Sequence changes in a minibinder against a Desulfobacterales nucleotidyl transferase domain protein

The target was a polymerase nucleotidyl transferase domain-containing protein from Desulfobacterales, possibly represented here by a single domain. Its site spanned helices, strands and loops, combining two phenylalanine-centred hydrophobic patches with several acidic and basic side chains.

Target sequence: MQKELTYKDIIDSLKTEKDFLCSKYGVIEIGLFGSYVSGTPNKDSDIDLLIEFKEPRFEYIAGLTIYLEKKFNKNIEIIRKSKNIKNRFIQAIENQVIYV

Starting 93-residue minibinder: DIFELFLSGNEDALFKILEKDFDRFFRSVDIAEDIILEEGTSPAEIVEQLERVIPVLEKVLERNKRRGNPAGNKLLKKRIKKFKKIFLYFKNQ

A model of the two together, with the target as the first chain:
């Protein structure tokens, strides 16, 4: 199957698996940002995700990264969102995020 | 405490932590990220701190490559890549 991965493909796939990701990795919220949202992705583009975890344990973040990299065959970059939105980078990108 | 090791460039101490306690090392990197990106930190401060932290992590990575720890190498490369993206974002402001 030829694949040119789009932001819609990513969003639809994440929506379908949201309950599984919550159950296995403690995911509360997933947002997509970066080149796939801005419209300039190429075959080497990372999938940039903003994710809030119920409990931000290393094992959940690492496991989720590996799972999604296998699923999409792309590098996954996760920015961890905390309940307290004090992070300068998250503040800078939050209006560009498409939430699932 | 551990954040001072990043800012002072003490890759030897940081590598020993990685060697002894893999999870503690990566939690410490995450804490350093949180401190660097704390609300109120200027773009210039963020850039300055990342200019000190990124090379230290690269030195730790080079030492870890000699151990044959592929999982640790992959995770460390991802942290360095993330910091470089953030660095470029704020440097270009």
């Amino acid at each position: 199957m030829q694949k040119e991965l789009t932001y819609k493909d990513i969003i639809d796939s994440l929506k379908t698996e949201k309950d599984f990701l919550c159950s296995k990795y403690g995911v509360i919220e997933i947002g997509l940002f970066g080149s796939y949202v801005s419209g300039t992705p190429n075959k080497d583009s990372d999938i940039d995700l903003l994710i809030e975890f119920k409990e931000p344990r290393f094992e959940y973040i690492a496991g989720l990264t590996i799972y999604l990299e296998k699923k999409f065959n792309k590098n996954i970059e996760i920015i961890r969102k905390s309940k307290n939105i004090k992070n300068r980078f998250i503040q800078a990108i939050e209006n560009q995020v498409i939430y699932v | 405490d551990i954040f001072e090791l990043f800012l002072s460039g003490n890759e030897d101490a940081l590598f020993k932590i990685l060697e002894k306690d893999f999870d503690r090392f990566f939690r410490s990197v995450d804490i350093a990220e949180d401190i660097i990106l704390e609300e109120g930190t200027s773009p210039a401060e963020i850039v300055e701190q990342l200019e000190r932290v990124i090379p230290v992590l690269e030195k730790v990575l080079e030492r870890n490559k000699r151990r044959g720890n592929p999982a640790g190498n992959k995770l460390l490369k991802k942290r360095i890549k993330k910091f470089k993206k953030i660095f470029l974002y704020f440097k270009n402001q």

All structures and binding effects described here were computed rather than measured. Initially, binder helix 3 lay against target Phe58, Arg80 and residues 86 to 88. Binder helix 5 covered target Phe89 and paired its lysines with target Asp46, Asp48 and Glu69. Each variant was made from, and compared with, the incumbent, meaning the best design so far.

K81R was evaluated and was predicted to bind more strongly than the starting design. In helix 5, binder Arg81 kept the lysine's salt bridge to target Asp46, while neighbouring binder Lys82 gained packing against target Glu77. The broader guanidinium group may have suited this acidic surface better. The change was kept.

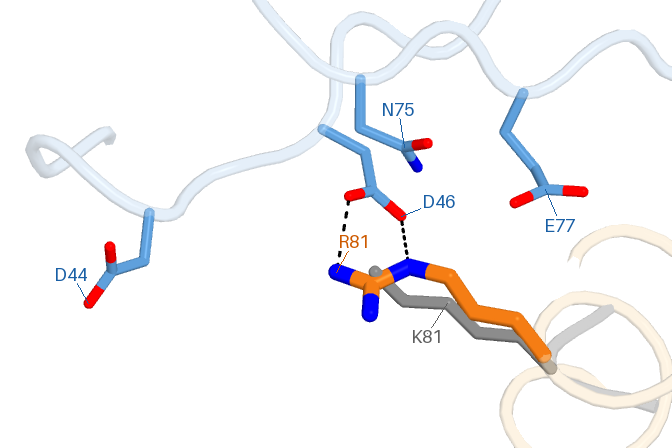
K81R, with the old side chain in gray, the new one in orange, and target Asp44, Asp46, Asn75 and Glu77 in blue. Only one of the repeated predictions is pictured each time, with dashes for its possible hydrogen bonds; the text counts only contacts that most of the models share.

For F22L with E39F, the predicted effect was a large decrease in binding. In helix 3, binder Phe22 had rested on target Phe58, and binder Glu39 had hydrogen-bonded to target Gln91 and, backbone to backbone, to Lys86. The variant could not be placed reliably, leaving the cause unresolved, and it was discarded.

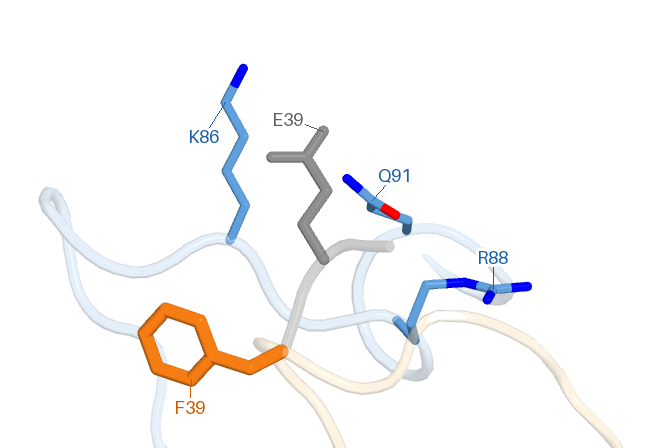
E39F, superimposed on the earlier design's pose, near target Lys86, Arg88 and Gln91.

With F26W and D30E, the modelled complex seemed more loosely bound. Binder Phe26 had packed against target Phe58, and binder Asp30 had grazed target Arg80. Larger side chains might have crowded this face of helix 3, but no dependable binding geometry emerged to show it. The incumbent stood.

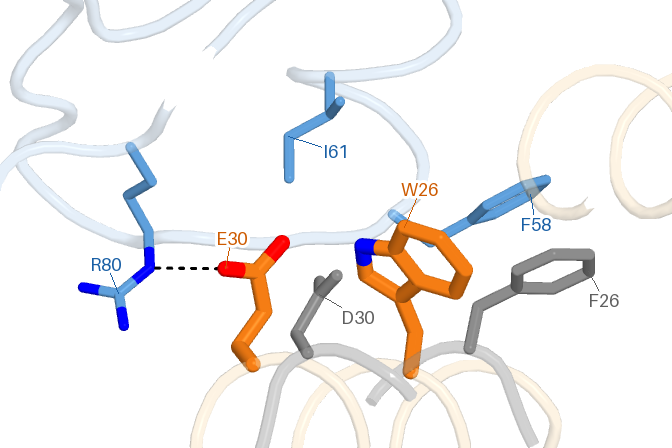
F26W and D30E beside target Phe58, Ile61 and Arg80.

The pair S28G and L75I was predicted to hurt binding and was dropped. Binder position 28 made no stable target contact in either form, while binder Ile75 kept the leucine's contact with target Phe58 and added Ala62. The contacts did not explain the loss, although glycine may have destabilized helix 3.

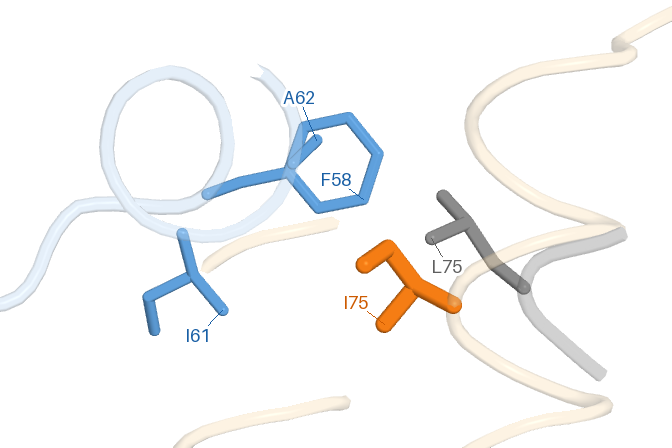
L75I with target Phe58, Ile61 and Ala62.

The A71L variant was computed to bind more tightly than the incumbent and replaced it. Binder Ala71, in helix 5, had no consistent partner, whereas leucine just reached target Ile66. Extending the hydrophobic face plausibly helped, though so light a contact was only a partial explanation.

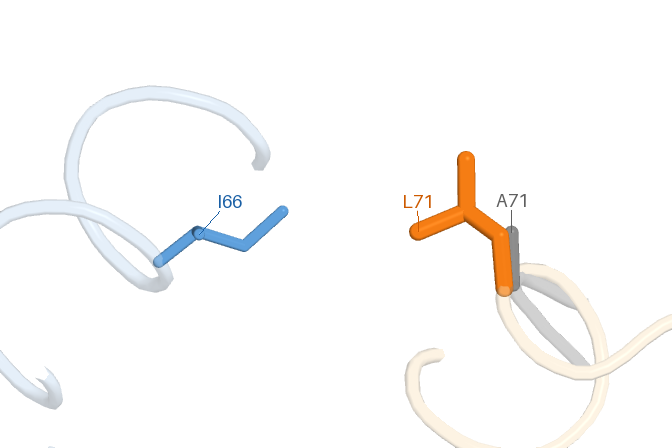
A71L beside target Ile66.

Evaluated together, F26W, S42D and K85H gave weaker predicted binding and were not retained. Binder Trp26 still met target Phe58, and binder loop position 42 stayed off the interface. Binder Lys85 had formed salt bridges with target Asp46 and Asp48, but histidine offered only a hydrogen bond to target Glu77. Losing that positive charge was a likely cause, though it was not tested alone.

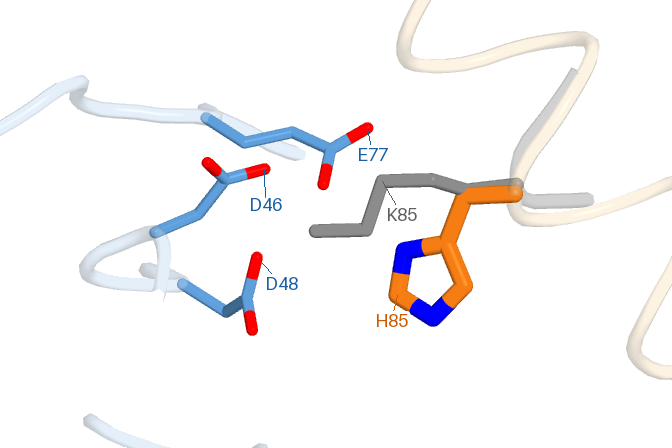
K85H among target Asp46, Asp48 and Glu77.

The computed effect of K82E with I86G was a large drop in binding, with no trustworthy placement on the target. Binder Lys82 had hydrogen-bonded to the backbone of target Ile78 and lain against Ile79, and binder Ile86 had covered target Phe89. Glutamate may have been repelled by target Glu77, while glycine removed a hydrophobic side chain and could have weakened helix 5. Neither was kept.

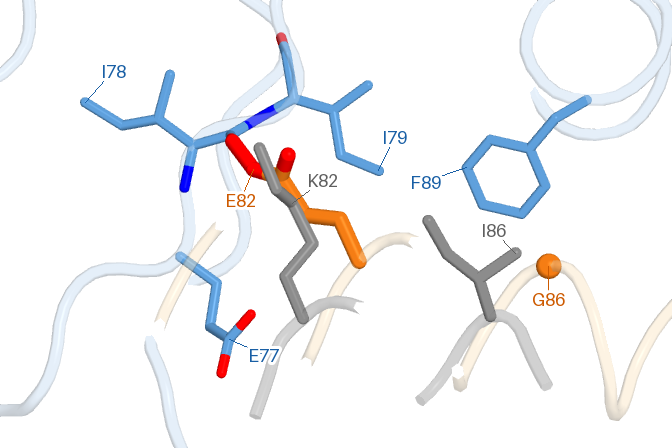
K82E and I86G with target Glu77, Ile78, Ile79 and Phe89.

With K82M and F83L, the predicted complex appeared more tightly bound, and both changes were carried forward. Binder Met82 gave up the lysine's hydrogen bond and packed against target Glu77 and Ile79, while binder position 83 remained without a stable contact. Binder Asp23, Arg27 and Asp30 also gained packing on target Phe58, Pro56 and Arg80, respectively. A flexible nonpolar chain may have fitted the target strand well, but F83L could also have contributed by adjusting the binder's fold.

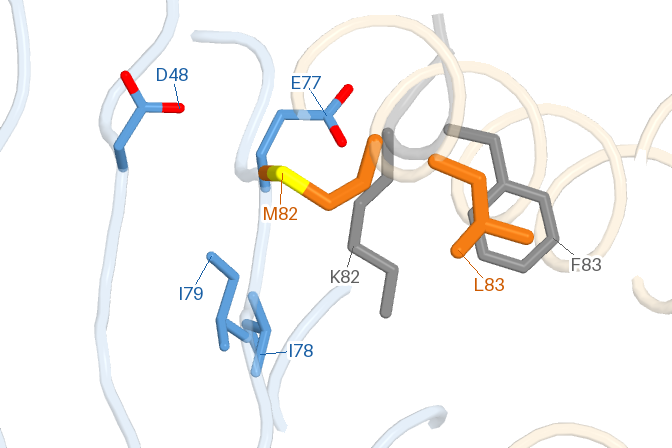
K82M and F83L near target Asp48, Glu77, Ile78 and Ile79.

As for Y89H, it made little difference to predicted binding and was not adopted. Histidine at this helix 5 position preserved the tyrosine's contacts with target Phe89 and Ala92, suggesting that a smaller ring sufficed. Elsewhere, binder Asp23 lost its packing against target Phe58.

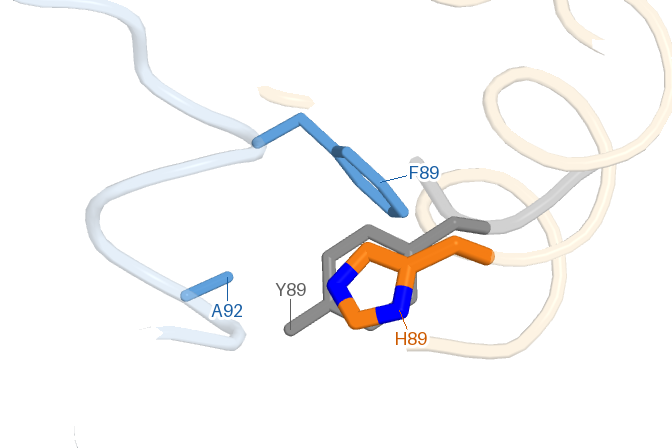
Y89H with target Phe89 and Ala92.

The K78L variant was predicted to bind far less tightly than the incumbent and was rejected. Binder Lys78, in helix 5, had made a salt bridge to target Glu69 and hydrogen bonds to target Asn75 and the Ile76 backbone. Leucine retained only the packing against target Thr65, and binder Glu39 also lost its hold on target Lys86. The lysine's ammonium group therefore appeared to anchor a polar network that a hydrocarbon could not replace.

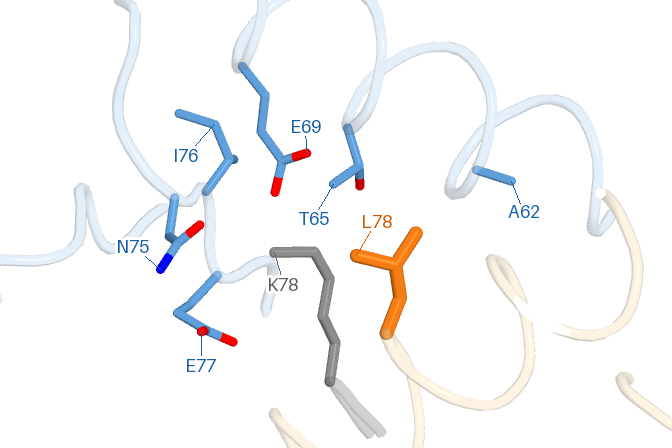
K78L with target Thr65, Glu69, Asn75 and Ile76.

F22P, when evaluated, was expected to bind about as strongly as the incumbent, which stayed in place. Binder Pro22 still touched target Phe58, and binder Leu71 gained contact with that ring, while binder Arg27 left target Pro56. This tolerance hinted that E39F, more than F22L, had caused the earlier loss, although the surrounding sequence differed.

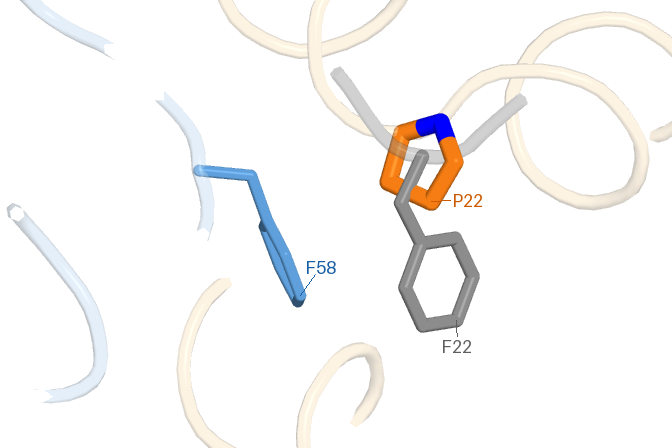
F22P beside target Phe58.

For E33R with L75I, the predicted effect was an increase in binding, and both were retained. Binder Glu33 had lacked a stable partner, but arginine reached from helix 3 to hydrogen-bond with the backbone of target Arg80. Binder Ile75 added target Thr65 to the leucine's contacts with Phe58 and Ala62. Binder Asp34 traded its salt bridge with target Arg80 for hydrogen bonds to Ser82 and Asn87, and binder Asp23 moved off target Phe58 and the like-charged Glu59. Since L75I had also appeared in an unfavorable pair, its accompanying change or background probably mattered.

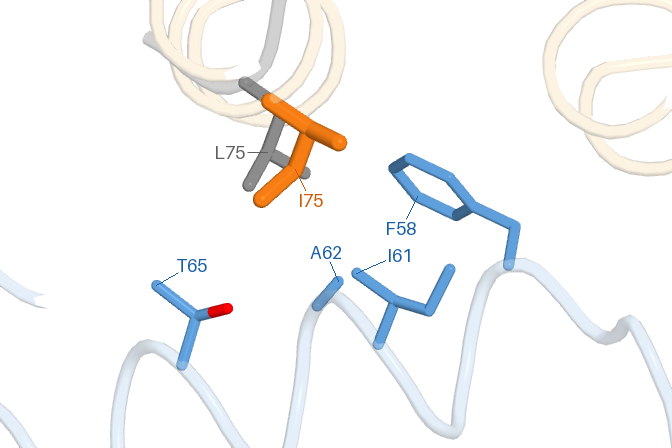
L75I with target Phe58, Ile61, Ala62 and Thr65.

With D34W and L71E, the complex was modelled as far more loosely bound and had no reliable arrangement. Binder Asp34 had engaged target Ser82, Ile85 and Asn87, and binder Leu71 had lain against target Phe58, Ala62 and Ile66. Either a bulky ring at the polar loop or a charge in the hydrophobic patch could have been responsible. The pair was discarded.

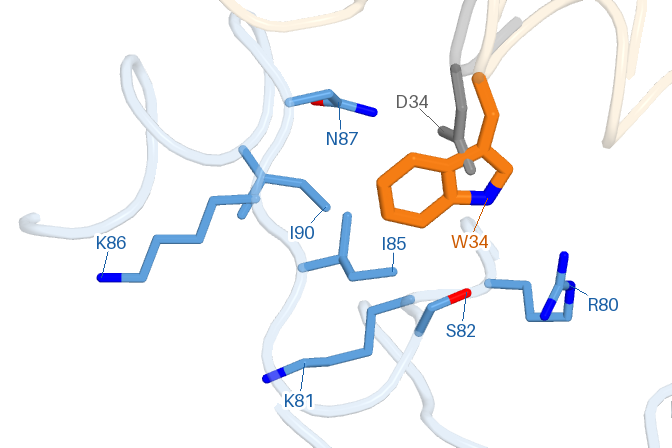
D34W near target Arg80, Ser82, Ile85 and Asn87.

The combination of R27L, E38T and R67A was predicted to help binding and became the incumbent. In helix 3, binder Leu27 kept the arginine's contact with target Pro56, and binder position 38 shifted from brushing target Arg88 to brushing Ile85, Lys86 and Asn87. Binder position 67, in helix 4, stayed clear of the target. Binder Arg79 exchanged packing on target Ile61 for a hydrogen bond to the Ile78 backbone, and binder Thr41 lost its backbone hydrogen bond to target Arg88. Leucine may have suited the nonpolar proline, but no change could be credited individually.

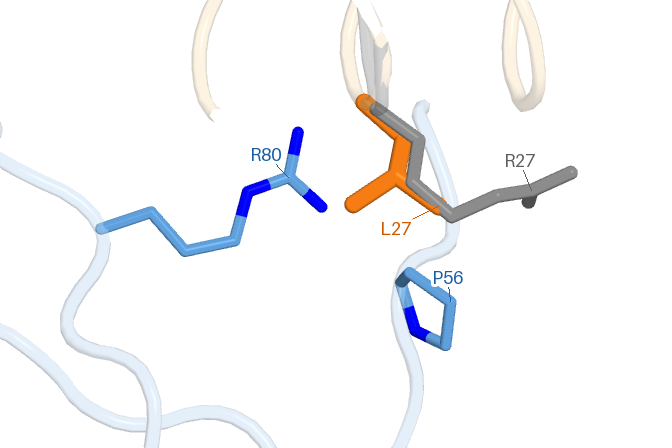
R27L with target Pro56 and Arg80.

The N10D variant was computed to bind about as tightly as the incumbent and was not kept. Neither side chain at this binder loop position made lasting contact with the target, consistent with the neutral result.

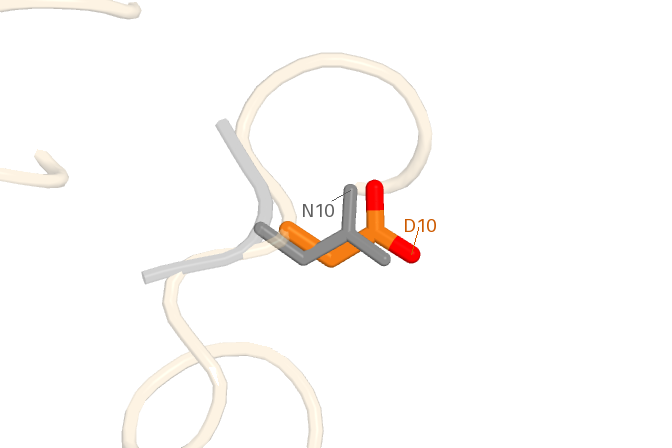
N10D, with no target residue close enough to be drawn.

Evaluation of F26L predicted weaker binding, so phenylalanine stayed. Binder Leu26 still met target Phe58, and binder Asp23 and Thr41 regained contacts with target Phe58 and Arg88, respectively. These contacts did not account for the decline, but an aromatic ring may have covered target Phe58 more fully.

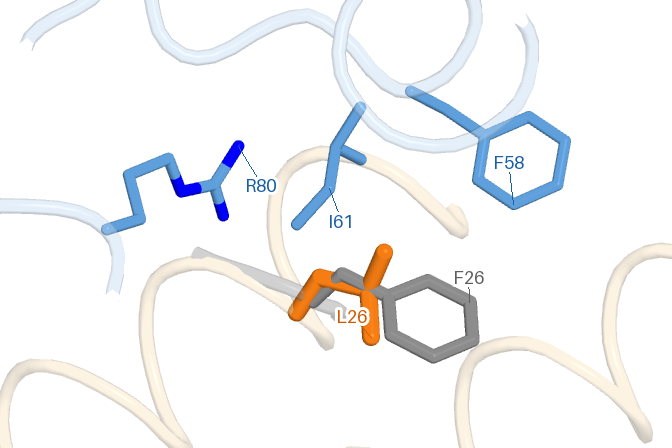
F26L beside target Phe58, Ile61 and Arg80.

For G40A with N64Q, essentially no difference in binding was predicted, and neither was adopted. Binder loop residue 40 went from skimming target Arg88 to hydrogen-bonding with it through the binder backbone, without evident benefit. Binder position 64, in helix 4, remained outside the interface.

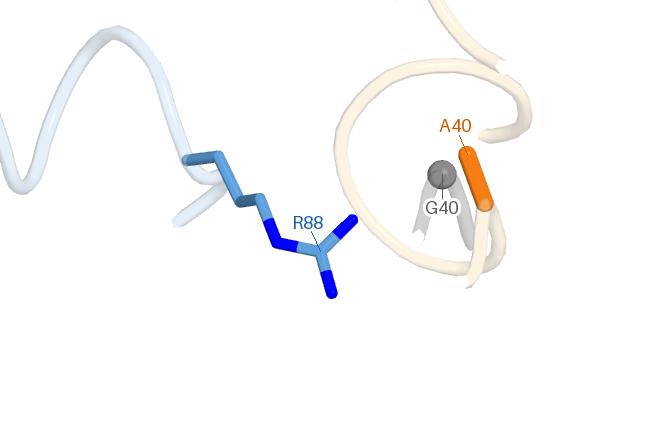
G40A beside target Arg88.

The best design overall carried R27L, E33R, E38T, R67A, A71L, L75I, K81R, K82M and F83L. It was predicted to bind far better than the starting design, and its interface was modelled with confidence.

Final sequence: DIFELFLSGNEDALFKILEKDFDRFFLSVDIARDIILTEGTSPAEIVEQLERVIPVLEKVLERNKRAGNPLGNKILKKRIRMLKKIFLYFKNQ

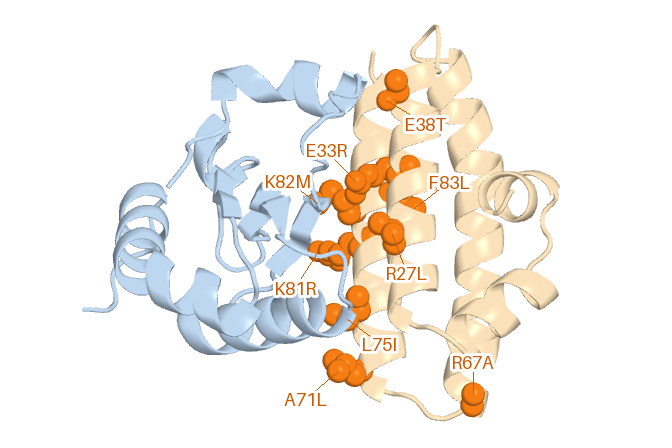
The final complex, with the target in pale blue, the binder in pale orange, and side chains that differ from the start as orange spheres.

Overall, the predictions favored an interface carried by binder helices 3 and 5, with positive side chains facing the target's acids. Binder Lys78 at target Glu69 and binder Arg81 at target Asp46 had the most direct support, followed by binder Lys85 at target Asp46 and Asp48. Around target Phe58, they favored phenylalanine at binder position 26 and aliphatic side chains at 71 and 75. Binder Ile86, Phe90 and a ring at 89 covered target Phe89, and binder Asp34 supplied a small polar partner for target Asn87. Binder Leu27, Arg33 and Met82 were favored only in combination with other changes. The predictions argued against leucine at binder positions 26 and 78 and, less certainly because the changes came in groups, against acids at 71 or 82, bulky aromatics at 34 or 39, histidine at 85, and glycine within the contact helices.